Biochemist: The surface we're covering is a greasy strip of strand beside the target's flexible tail, which ends in two glycines. The target is the molybdopterin synthase sulfur carrier subunit from Gemmatimonadota, and the binder is an antibody Fv. Here are the sequences we start from.
Target: MLTSRLESAAIHVQLFARYADLLGAGSVELPAEGVATVGDVLARIRALPGGSDIGSGALVAVNLRQARPDQPVSPGDEVAVLPPLAGG
Starting design, heavy and light: VH: QVQLVESGGGVVQPGRSLRLSCAASGFTFSTADMHWVRQTPDRGLEWVAIIYDKGNIVFYADSVKGRFTISRDNYKNTLYLQMNSLRAEDTAVYFCAREEVISRDYSQIAYWGQGTLVTVSS VL: DIQMTQSPSTLSASVGDRVTITCRASQSVSNNVAWYQQKPGKAPKLLIYKASSLQTGVPSRFSGSGSGTEFTLTISGLQPDDFVTYYCLQSESLITFGQGTKVEIK

Modelled complex:
């Protein structure tokens, strides 16, 4: 008996460089409920354990394209969160 | 040794386009995050754009967003900057730059070409 | 964008002097600051990264300090080749440079 609510309606976020270290994971899945924009994604990530240390300057790509905070996101989108200088 | 050689600069009229190239050698180009940075005597250094090796994700300075396109050809070891709708304020020496990886989590712009001059003048 | 303001714009000094160049960020940039040296007609050269870490091959007379919004580059014992221009860079939010500090011989 598994609830698939979080798994079936989720936004996939890849975290790079120091952001992955801060959250202890290279990726997270966010429930899509209440997440309409890139800004909402960032707010959710910053609310996770370790996420408050992700600075206001995090860069976001949605499906490999530079995204503004007001840009819509949908379940199934691939969201990348990167520092400007992302290491190796 | 790392070498970055920019080309394609010149004099163009406002509203025209120009494409810059940067030939890279002496390192594995396909794994390097690459930048364009420009410089004028009165404004100094201004970062223009980055292209990451990861999925060729790109970001731009606000001053060029929508007009410039950074791209790369990993087969030819070449970085490009397509500059459309050029303005007088785009007049600058344009540098190609490469990050040096310090750790898995951090890198810094460390290797630069000698630059190519773009003059936008009516 | 985060603005980086360098001071002074021009600094006059003699060989052997200790000088300090300051960069102030308009918002916190944590320790994501680097310092570059640029000789006339040449590309910039990285000196300091992460506010205080010395780049390989850079002489130890160069040092950096600071965090948050205020950062300094210190040159202890200026050499003839140090009378050039210095730039700070922040990389917390995109990448922006300070306007530069020219160090001139007195």
């Amino acid at each position: 008996m598994l609830t698939s609510r979080l798994e079936s309606a989720a936004i996939h976020v890849q975290l790079f460089a120091r952001y992955a270290d801060l959250l202890g994971a290279g990726s997270v899945e966010l429930p899509a409920e209440g997440v309409a924009t890139v800004g909402d994604v960032l707010a959710r990530i910053r609310a996770l354990p370790g996420g408050s240390d992700i600075g206001s300057g995090a860069l976001v790509a949605v499906n490999l394209r530079q995204a503004r905070p007001d840009q819509p996101v949908s379940p199934g989108d691939e969201v990348a969160v990167l520092p400007p200088l992302a290491g190796g | 040794q790392v070498q970055l050689v920019e080309s394609g600069g010149g004099v163009v009229q406002p509203g025209r386009s120009l494409r810059l190239s940067c030939a890279a050698s002496g390192f594995t180009f396909s794994t390097a995050d690459m930048h364009w940075v420009r410089q004028t005597p009165d404004r100094g250094l201004e970062w223009v754009a980055i292209i990451y090796d990861k999925g060729n994700i790109v970001f731009y300075a606000d001053s060029v967003k929508g007009r410039f396109t950074i791209s790369r050809d990993n087969y030819k070891n070449t970085l490009y900057l397509q500059m459309n709708s050029l303005r007088a304020e785009d007049t600058a020496v344009y540098f190609c730059a490469r990050e040096e990886v310090i750790s898995r989590d951090y890198s810094q712009i460390a290797y630069w070409g000698q630059g190519t001059l773009v003059t936008v003048s009516s | 964008d985060i603005q980086m303001t360098q001071s002074p714009s021009t600094l006059s000094a003699s060989v052997g002097d200790r000088v300090t160049i300051t960069c102030r960020a308009s918002q916190s940039v944590s320790n994501n600051v680097a310092w570059y040296q640029q000789k006339p007609g040449k590309a910039p050269k990285l000196l300091i990264y992460k506010a205080s870490s010395l780049q390989t091959g850079v002489p130890s007379r160069f040092s950096g300090s600071g965090s948050g919004t205020e950062f300094t580059l210190t040159i202890s014992g200026l050499q003839p080749d140090d009378f050039v221009t210095y730039y700070c860079l922040q990389s917390e939010s995109l990448i922006t440079f300070g306007q530069g500090t020219k160090v001139e011989i007195k």

Structural biologist: Every structure and every verdict here is computed; nothing has been measured at the bench. Numbering runs sequentially along each chain. In the starting model, heavy Phe59 and Ile57 lie over target Leu59, Val60, Leu64 and Leu82, and heavy Lys54 covers target Phe16. Heavy Tyr52 and CDR-H3 follow the tail from target Pro83 to Gly88, while light CDR-L3 touches target Leu59 and Leu85. This design is the first incumbent.

Biochemist: Rank heavy D105G + heavy S107A, both in CDR-H3, + light E92Y in CDR-L3 against the incumbent: which binds the target more strongly?

Structural biologist: The incumbent, by a wide predicted margin, so it stays. In it, heavy Asp105 sits by target Arg18 but also near the like-charged Asp21, heavy Ser107 hydrogen-bonds to the backbone of target Gly87, and light Glu92 grazes the loop around target Ser56. The variant has no trustworthy placement, so its contacts can't tell us which change is responsible.

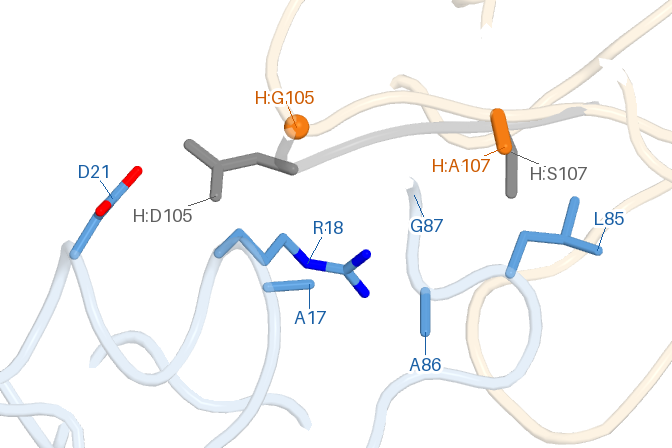
Heavy D105G and heavy S107A laid onto the earlier design's pose, old side chains gray, new ones orange, and target residues including Arg18, Asp21 and Gly87 blue. In every panel, a dashed line is a polar contact in that particular model; only those that persist from model to model count as bonds in the text.

Biochemist: Evaluate heavy I57W in CDR-H2 + light S91V in CDR-L3: better binder, worse, or equivalent?

Structural biologist: Much worse, as predicted, and the incumbent is kept. Heavy Ile57 nestles against target Leu64 and Leu82, and light Ser91 touches target Leu85. With both replaced, the model finds no dependable way to dock. Trp is far larger than Ile, so crowding on the strands is a plausible cause, but the light-chain change is not ruled out.

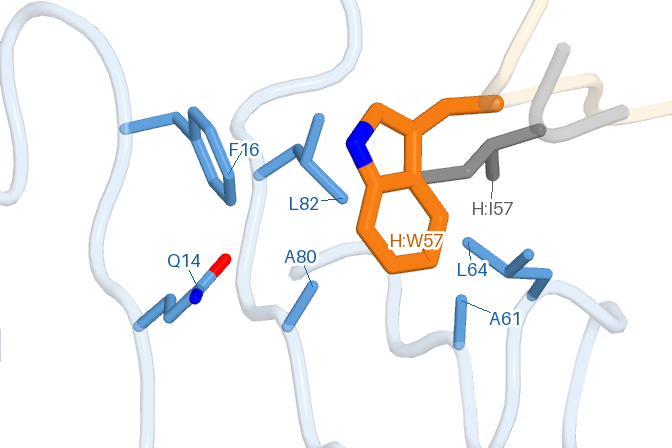
Heavy I57W beside target residues including Phe16, Leu64 and Leu82.

Biochemist: If you have time, could you check whether heavy F59Y in CDR-H2 + light N32T in CDR-L1 + light L94V in CDR-L3 gives the target a stronger partner than the incumbent?

Structural biologist: No, a weaker one is predicted, and the incumbent holds. Heavy Phe59 covers target Leu59, Val60, Gln66 and Leu82; Tyr59 keeps only Leu59 and Gln66. Light Val94 merely grazes target Leu59, which Leu94 covers properly, and light Thr32 loses a marginal touch on target Arg18. Probably the more polar Tyr suits this oily patch less well, though the shorter Val94 may share the blame.

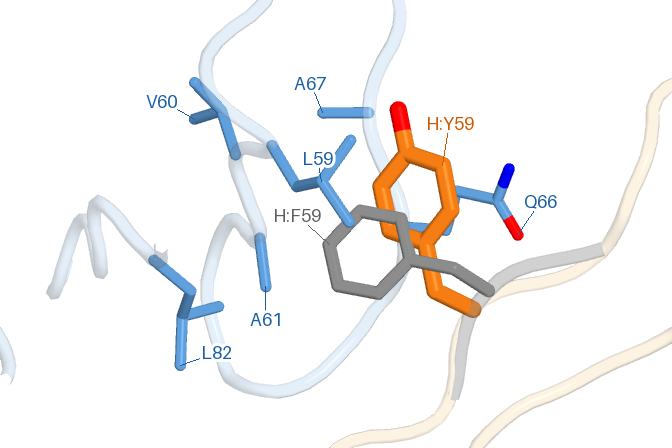
Heavy F59Y beside target residues including Leu59, Val60, Gln66 and Leu82.

Biochemist: Is binding better after heavy K54S in CDR-H2 + light N32Y in CDR-L1 + light S91V in CDR-L3, or not?

Structural biologist: Not; it's predicted to be worse, and the incumbent stays. Heavy Lys54 lies along target Phe16, whereas Ser54 makes no lasting contact. Light Tyr32 does settle against target Arg18, and light Val91 still touches target Leu85, but neighbouring light Ile95 lets go of Leu85. The likeliest reason is that Ser is too short to cover Phe16, though the changes aren't separated.

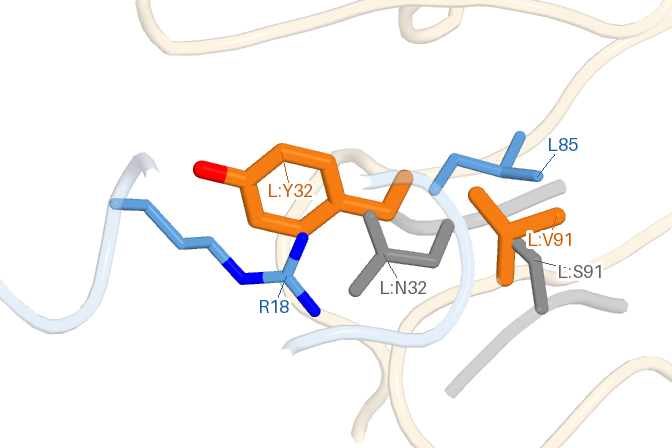
Light S91V and light N32Y with target Arg18 and Leu85.

Biochemist: Rank heavy Y52F in CDR-H2 + heavy Y106N in CDR-H3 against the incumbent: which binds more strongly?

Structural biologist: The incumbent, according to the prediction, so nothing is carried forward. Heavy Tyr52 rests on target Leu82, Pro84 and Ala86 and hydrogen-bonds to the backbone of target Pro83 and Pro84. Phe52 keeps only Leu82. Phe lacks the hydroxyl needed for those hydrogen bonds, which probably matters. Heavy residue 106 grazes target Gly87 either way, but heavy Lys54 also loses target Phe16, so the damage spreads.

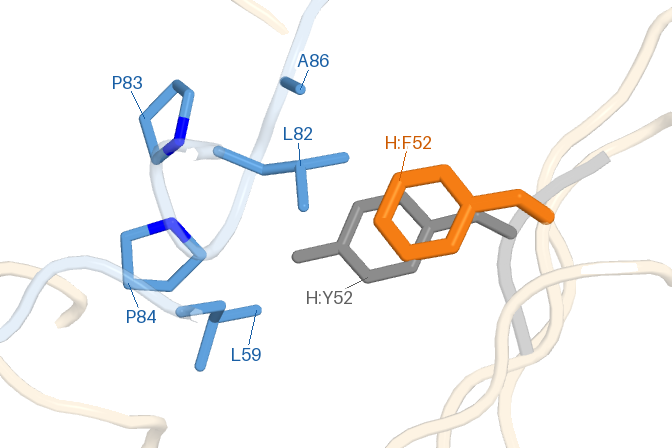
Heavy Y52F beside target residues including Leu82, Pro83, Pro84 and Ala86.

Biochemist: Evaluate heavy F59T in CDR-H2 + heavy R104S in CDR-H3 + light S91K in CDR-L3: better, worse, or equivalent?

Structural biologist: Much worse in the predictions; the incumbent remains. Heavy Phe59 is the broad cover over target Leu59, Val60 and Leu82, heavy Arg104 pairs backbone to backbone with target Gly88, and light Ser91 sits on target Leu85. The variant gives no believable docked arrangement. Small, polar Thr59 and a charged Lys91 facing Leu85 both look ill-suited to greasy surroundings, but that is inference, and the blame can't be divided.

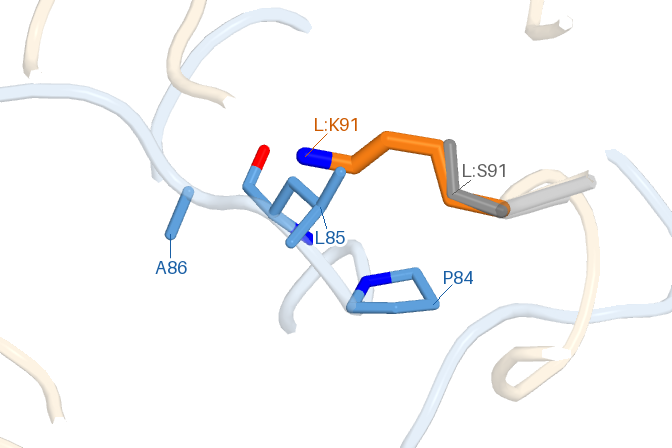
Light S91K laid onto the earlier design's pose, with target Pro84, Leu85 and Ala86.

Biochemist: If you have time, could you check whether heavy G55L + heavy V58E, both in CDR-H2, + heavy S107A in CDR-H3 makes a stronger partner than the incumbent?

Structural biologist: Yes, much stronger by prediction, and it becomes the incumbent. The contacts don't account for so large a gain. Heavy Leu55 grazes target Phe16 where Gly55 grazed Leu64, and heavy Glu58 brushes target Gln66 just as Val58 did. Heavy Ala107 even gives up Ser107's hydrogen bond to the backbone of target Gly87. Elsewhere, heavy Phe59 adds target Ala61, heavy Lys65 reaches Gln66 and light Ser93 meets Gly57. No single change can take the credit.

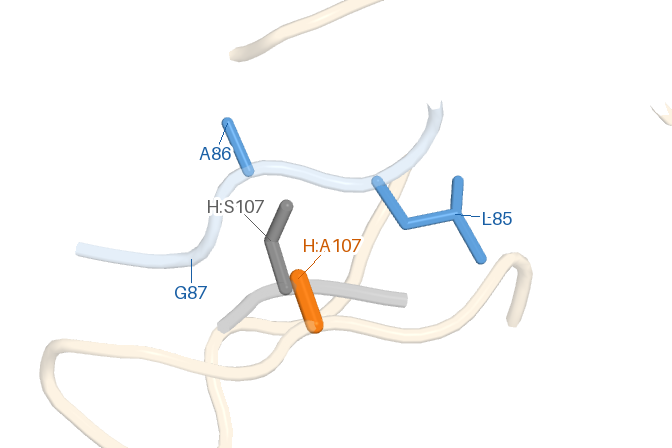
Heavy S107A with target Leu85, Ala86 and Gly87.

Biochemist: Is binding better after heavy F59I in CDR-H2 + heavy R104T in CDR-H3 + light L94R in CDR-L3, or not?

Structural biologist: Not; worse is the prediction, and the incumbent stands. Heavy Ile59 keeps target Leu59 and Gln66 but loses Val60, Ala61 and Leu82. Light Arg94 still lies on target Leu59, as Leu94 does, and heavy Thr104 drops a faint touch on target Gly88. Ile is greasy but smaller than Phe, so it probably covers too little of the patch. The other changes may contribute.

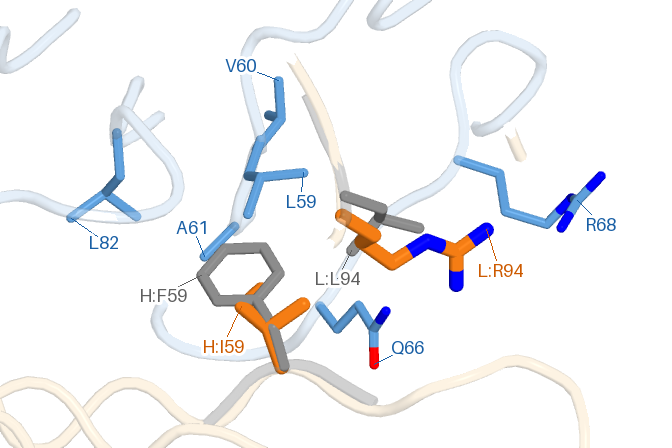
Heavy F59I and light L94R beside target residues including Leu59, Val60, Gln66 and Leu82.

Biochemist: Rank heavy D53Y in CDR-H2 + light E92Y in CDR-L3 against the incumbent: which binds more strongly?

Structural biologist: The variant, by prediction, so it's the new incumbent. Heavy Asp53 touches nothing steadily, while Tyr53 rests on target Gly88. Light Glu92 has a salt bridge with target Arg18; Tyr92 trades it for contact with target Gly55 and Gly57 and hydrogen bonds to Ser56, including its backbone. Heavy Asp33 also gains hydrogen bonds with Gly88. A polar aromatic ring plausibly suits this small-residue loop. Light E92Y also belongs to the opening round's failed combination, so its company matters.

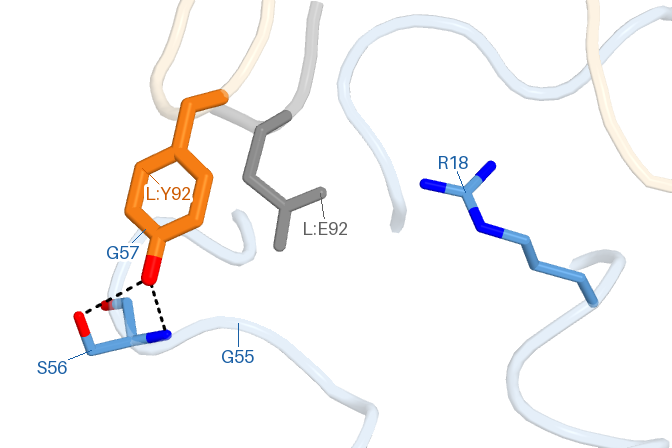
Light E92Y with target Arg18, Gly55, Ser56 and Gly57.

Biochemist: Evaluate heavy A32S in CDR-H1 + heavy D105G + heavy Y106I, both in CDR-H3: better, worse, or equivalent?

Structural biologist: Equivalent, as far as the predictions can tell, so the incumbent stays. Heavy Asp105 sits near like-charged target Asp21. Gly105 removes that charge and pairs through its backbone with target Gly87, while heavy Arg104 forms a salt bridge with Asp21. Against that, heavy Asp33 loses its contacts with target Gly88. Heavy Ser32 and Ile106 change little directly. The gains and losses may simply offset.

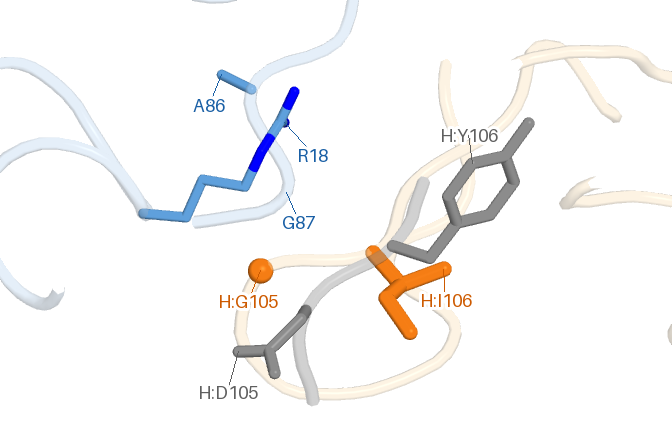
Heavy D105G and heavy Y106I with target Arg18, Ala86 and Gly87.

Biochemist: If you have time, could you check whether heavy A110L in CDR-H3 + light Q55H in CDR-L2 + light I95M in CDR-L3 gives a stronger partner than the incumbent?

Structural biologist: Yes, a stronger one is predicted, and it takes over as incumbent. Heavy residue 110 and light residue 55 have no steady contact before or after. Light Ile95 touches target Leu85; Met95 touches Leu85 and Pro84. Heavy Glu99 also picks up target Gly87, and heavy Ala107 picks up Leu85, although heavy Ile109 leaves Leu85. Met's longer, flexible side chain may help, but the changes arrive together.

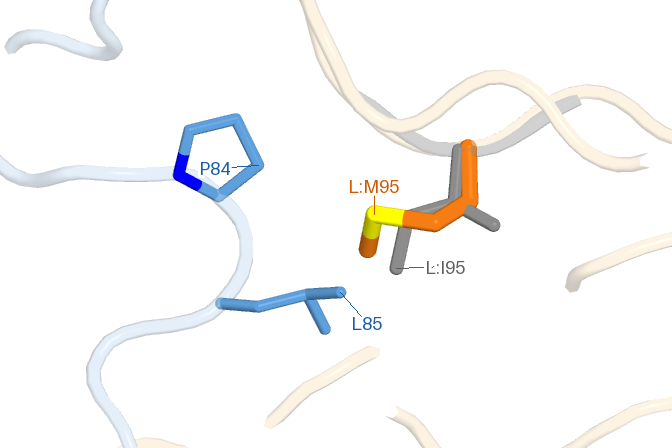
Light I95M with target Pro84 and Leu85.

Biochemist: Is binding better after heavy E58V in CDR-H2 + light Y92N in CDR-L3, or not?

Structural biologist: Not; the prediction is worse, and the incumbent is retained. Light Asn92 keeps a hydrogen bond to target Ser56 but loses Tyr92's contact with Gly55 and Gly57 and its bond to the Ser56 backbone. Light Ser93 also releases Gly57. Heavy residue 58 grazes target Gln66 either way. The missing aromatic ring is the likelier cause, though restoring Val58 can't be excluded.

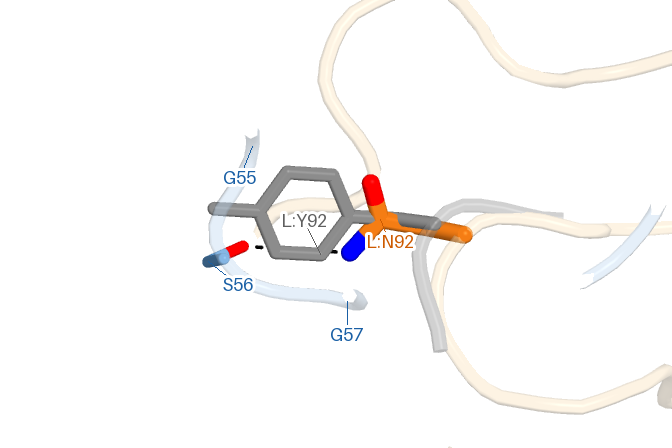
Light Y92N with target Gly55, Ser56 and Gly57.

Biochemist: Rank heavy A32P in CDR-H1 + light S93W + light L94F, both in CDR-L3, against the incumbent: which binds more strongly?

Structural biologist: The incumbent, and the predicted gap is large. Light Trp93 gains target Leu59 but loses Ser93's hydrogen bond to the backbone of Gly57. Light Phe94 keeps Leu59 and adds Gln66. Meanwhile, heavy Asp33 shifts its backbone pairing from target Gly88 to Gly87, and heavy Ile57 loses Leu82. More contact from big rings doesn't help here; their bulk may push the rest out of register. Heavy Pro32 could contribute too.

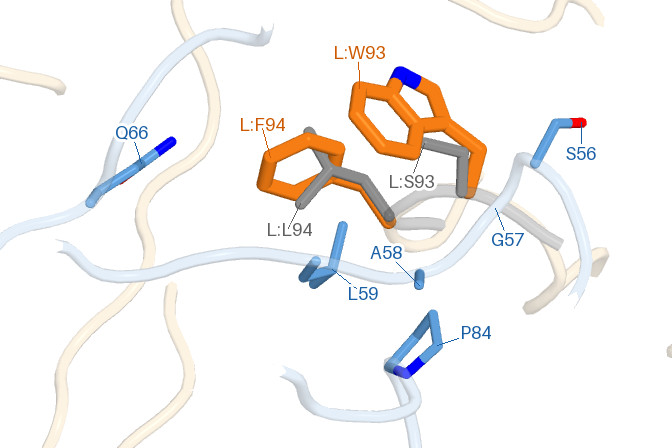
Light S93W and light L94F beside target residues including Gly57, Leu59 and Gln66.

Biochemist: Evaluate heavy E99L in CDR-H3 + light S93D in CDR-L3: better, worse, or equivalent?

Structural biologist: Worse, by prediction, so the incumbent stays. Heavy Glu99 rests on target Leu85 and Gly87 and hydrogen-bonds to the backbone of Ala86 and Gly87. Leu99 still covers that stretch but cannot make those bonds, a likely cost. Light Asp93 stays against target Gly57 without Ser93's hydrogen bond, and heavy Asp33 loses target Gly88. Both changes could matter.

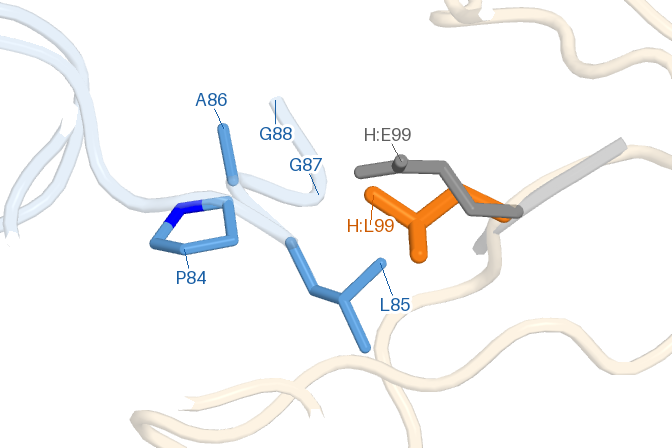
Heavy E99L beside target residues including Leu85, Ala86 and Gly87.

Biochemist: If you have time, could you check whether heavy I50V in CDR-H2 + heavy V101F in CDR-H3 makes a stronger partner than the incumbent?

Structural biologist: No, a weaker one is expected, and the incumbent holds. Heavy Phe101 touches target Gly88 as well as the Gly87 that Val101 covers, and heavy Val50 loses a faint brush with Pro84. But heavy Asp33 loses its backbone pairing with Gly88, and heavy Ile57 loses Leu82. Phe's extra size may disturb its neighbours, though that isn't isolated.

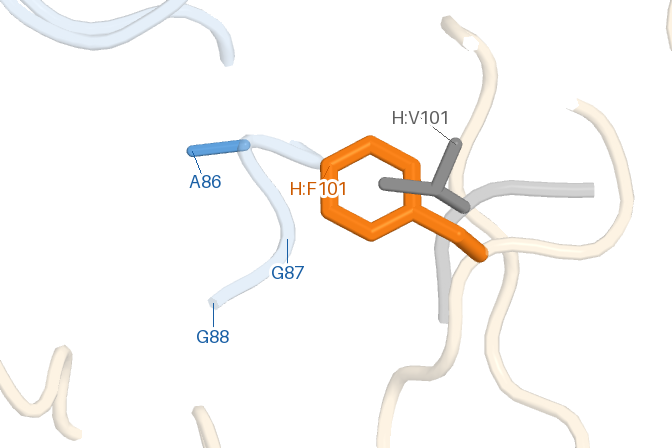
Heavy V101F with target Ala86, Gly87 and Gly88.

Biochemist: Is binding better after heavy Y52I + heavy K54H, both in CDR-H2, or not?

Structural biologist: Not; it's predicted to be far worse, and the incumbent stays. Heavy Tyr52 sits on target Leu82 and Ala86 and hydrogen-bonds to the backbone of Pro83 and Pro84, while heavy Lys54 covers Phe16. The variant yields no pose worth reading. Ile has no hydroxyl for those bonds, a probable loss, but His54 may be just as much to blame.

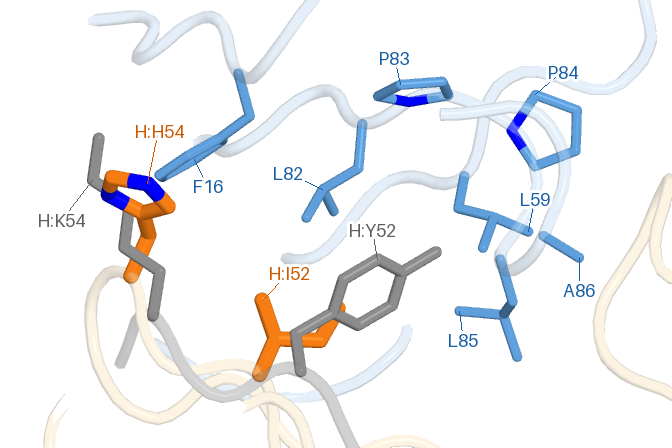
Heavy Y52I and heavy K54H beside target residues including Phe16, Leu82, Pro83 and Pro84.

Biochemist: So which design is the overall best?

Structural biologist: The incumbent that gained heavy A110L + light Q55H + light I95M. It also carries heavy G55L, V58E, S107A and D53Y, and light E92Y. It's predicted to bind far more strongly than the starting design.
Final design, heavy and light: VH: QVQLVESGGGVVQPGRSLRLSCAASGFTFSTADMHWVRQTPDRGLEWVAIIYYKLNIEFYADSVKGRFTISRDNYKNTLYLQMNSLRAEDTAVYFCAREEVISRDYAQILYWGQGTLVTVSS VL: DIQMTQSPSTLSASVGDRVTITCRASQSVSNNVAWYQQKPGKAPKLLIYKASSLHTGVPSRFSGSGSGTEFTLTISGLQPDDFVTYYCLQSYSLMTFGQGTKVEIK

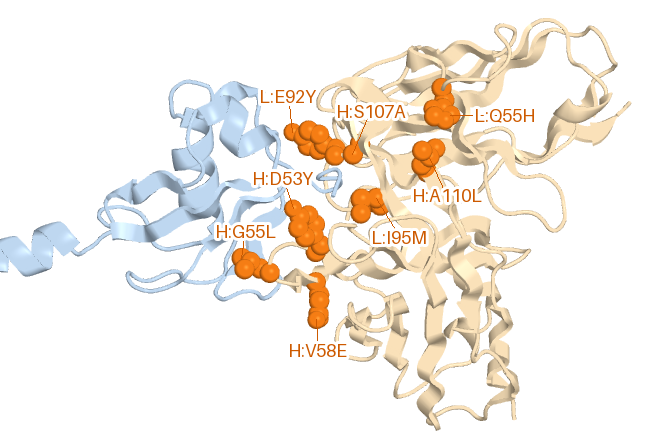
The whole final complex, target pale blue and binder pale orange, with side chains that differ from the start as orange spheres.

Biochemist: What does this target want from a binder?

Structural biologist: On the strands, the predictions favor a large, greasy heavy Phe59: Tyr, Thr and Ile all come out worse, always in company. They also favor heavy Ile57 over Trp, and a long heavy Lys54 over Ser or His to cover target Phe16.

Along the tail, backbone hydrogen bonds seem to count. Keep heavy Tyr52 for its hydroxyl and heavy Glu99 for its acid group. Heavy Tyr53 and Asp33 meet target Gly88, though the break-even round gives up Asp33's contacts, so they aren't clearly essential. Heavy Val101 is favored over Phe.

In CDR-L3, Tyr92 suits the loop around target Ser56, small Ser93 fits Gly57, and Leu94 covers Leu59 better than Val, Arg or Phe appear to. Ser91 fares better than Val or Lys, and Met95 is a promising partner for Pro84 and Leu85.

Avoid extra bulk where the fit is already close, and avoid trading away a hydrogen-bonding side chain just for more grease. Nearly all of this comes from combined changes, so treat each preference as a lead to test singly.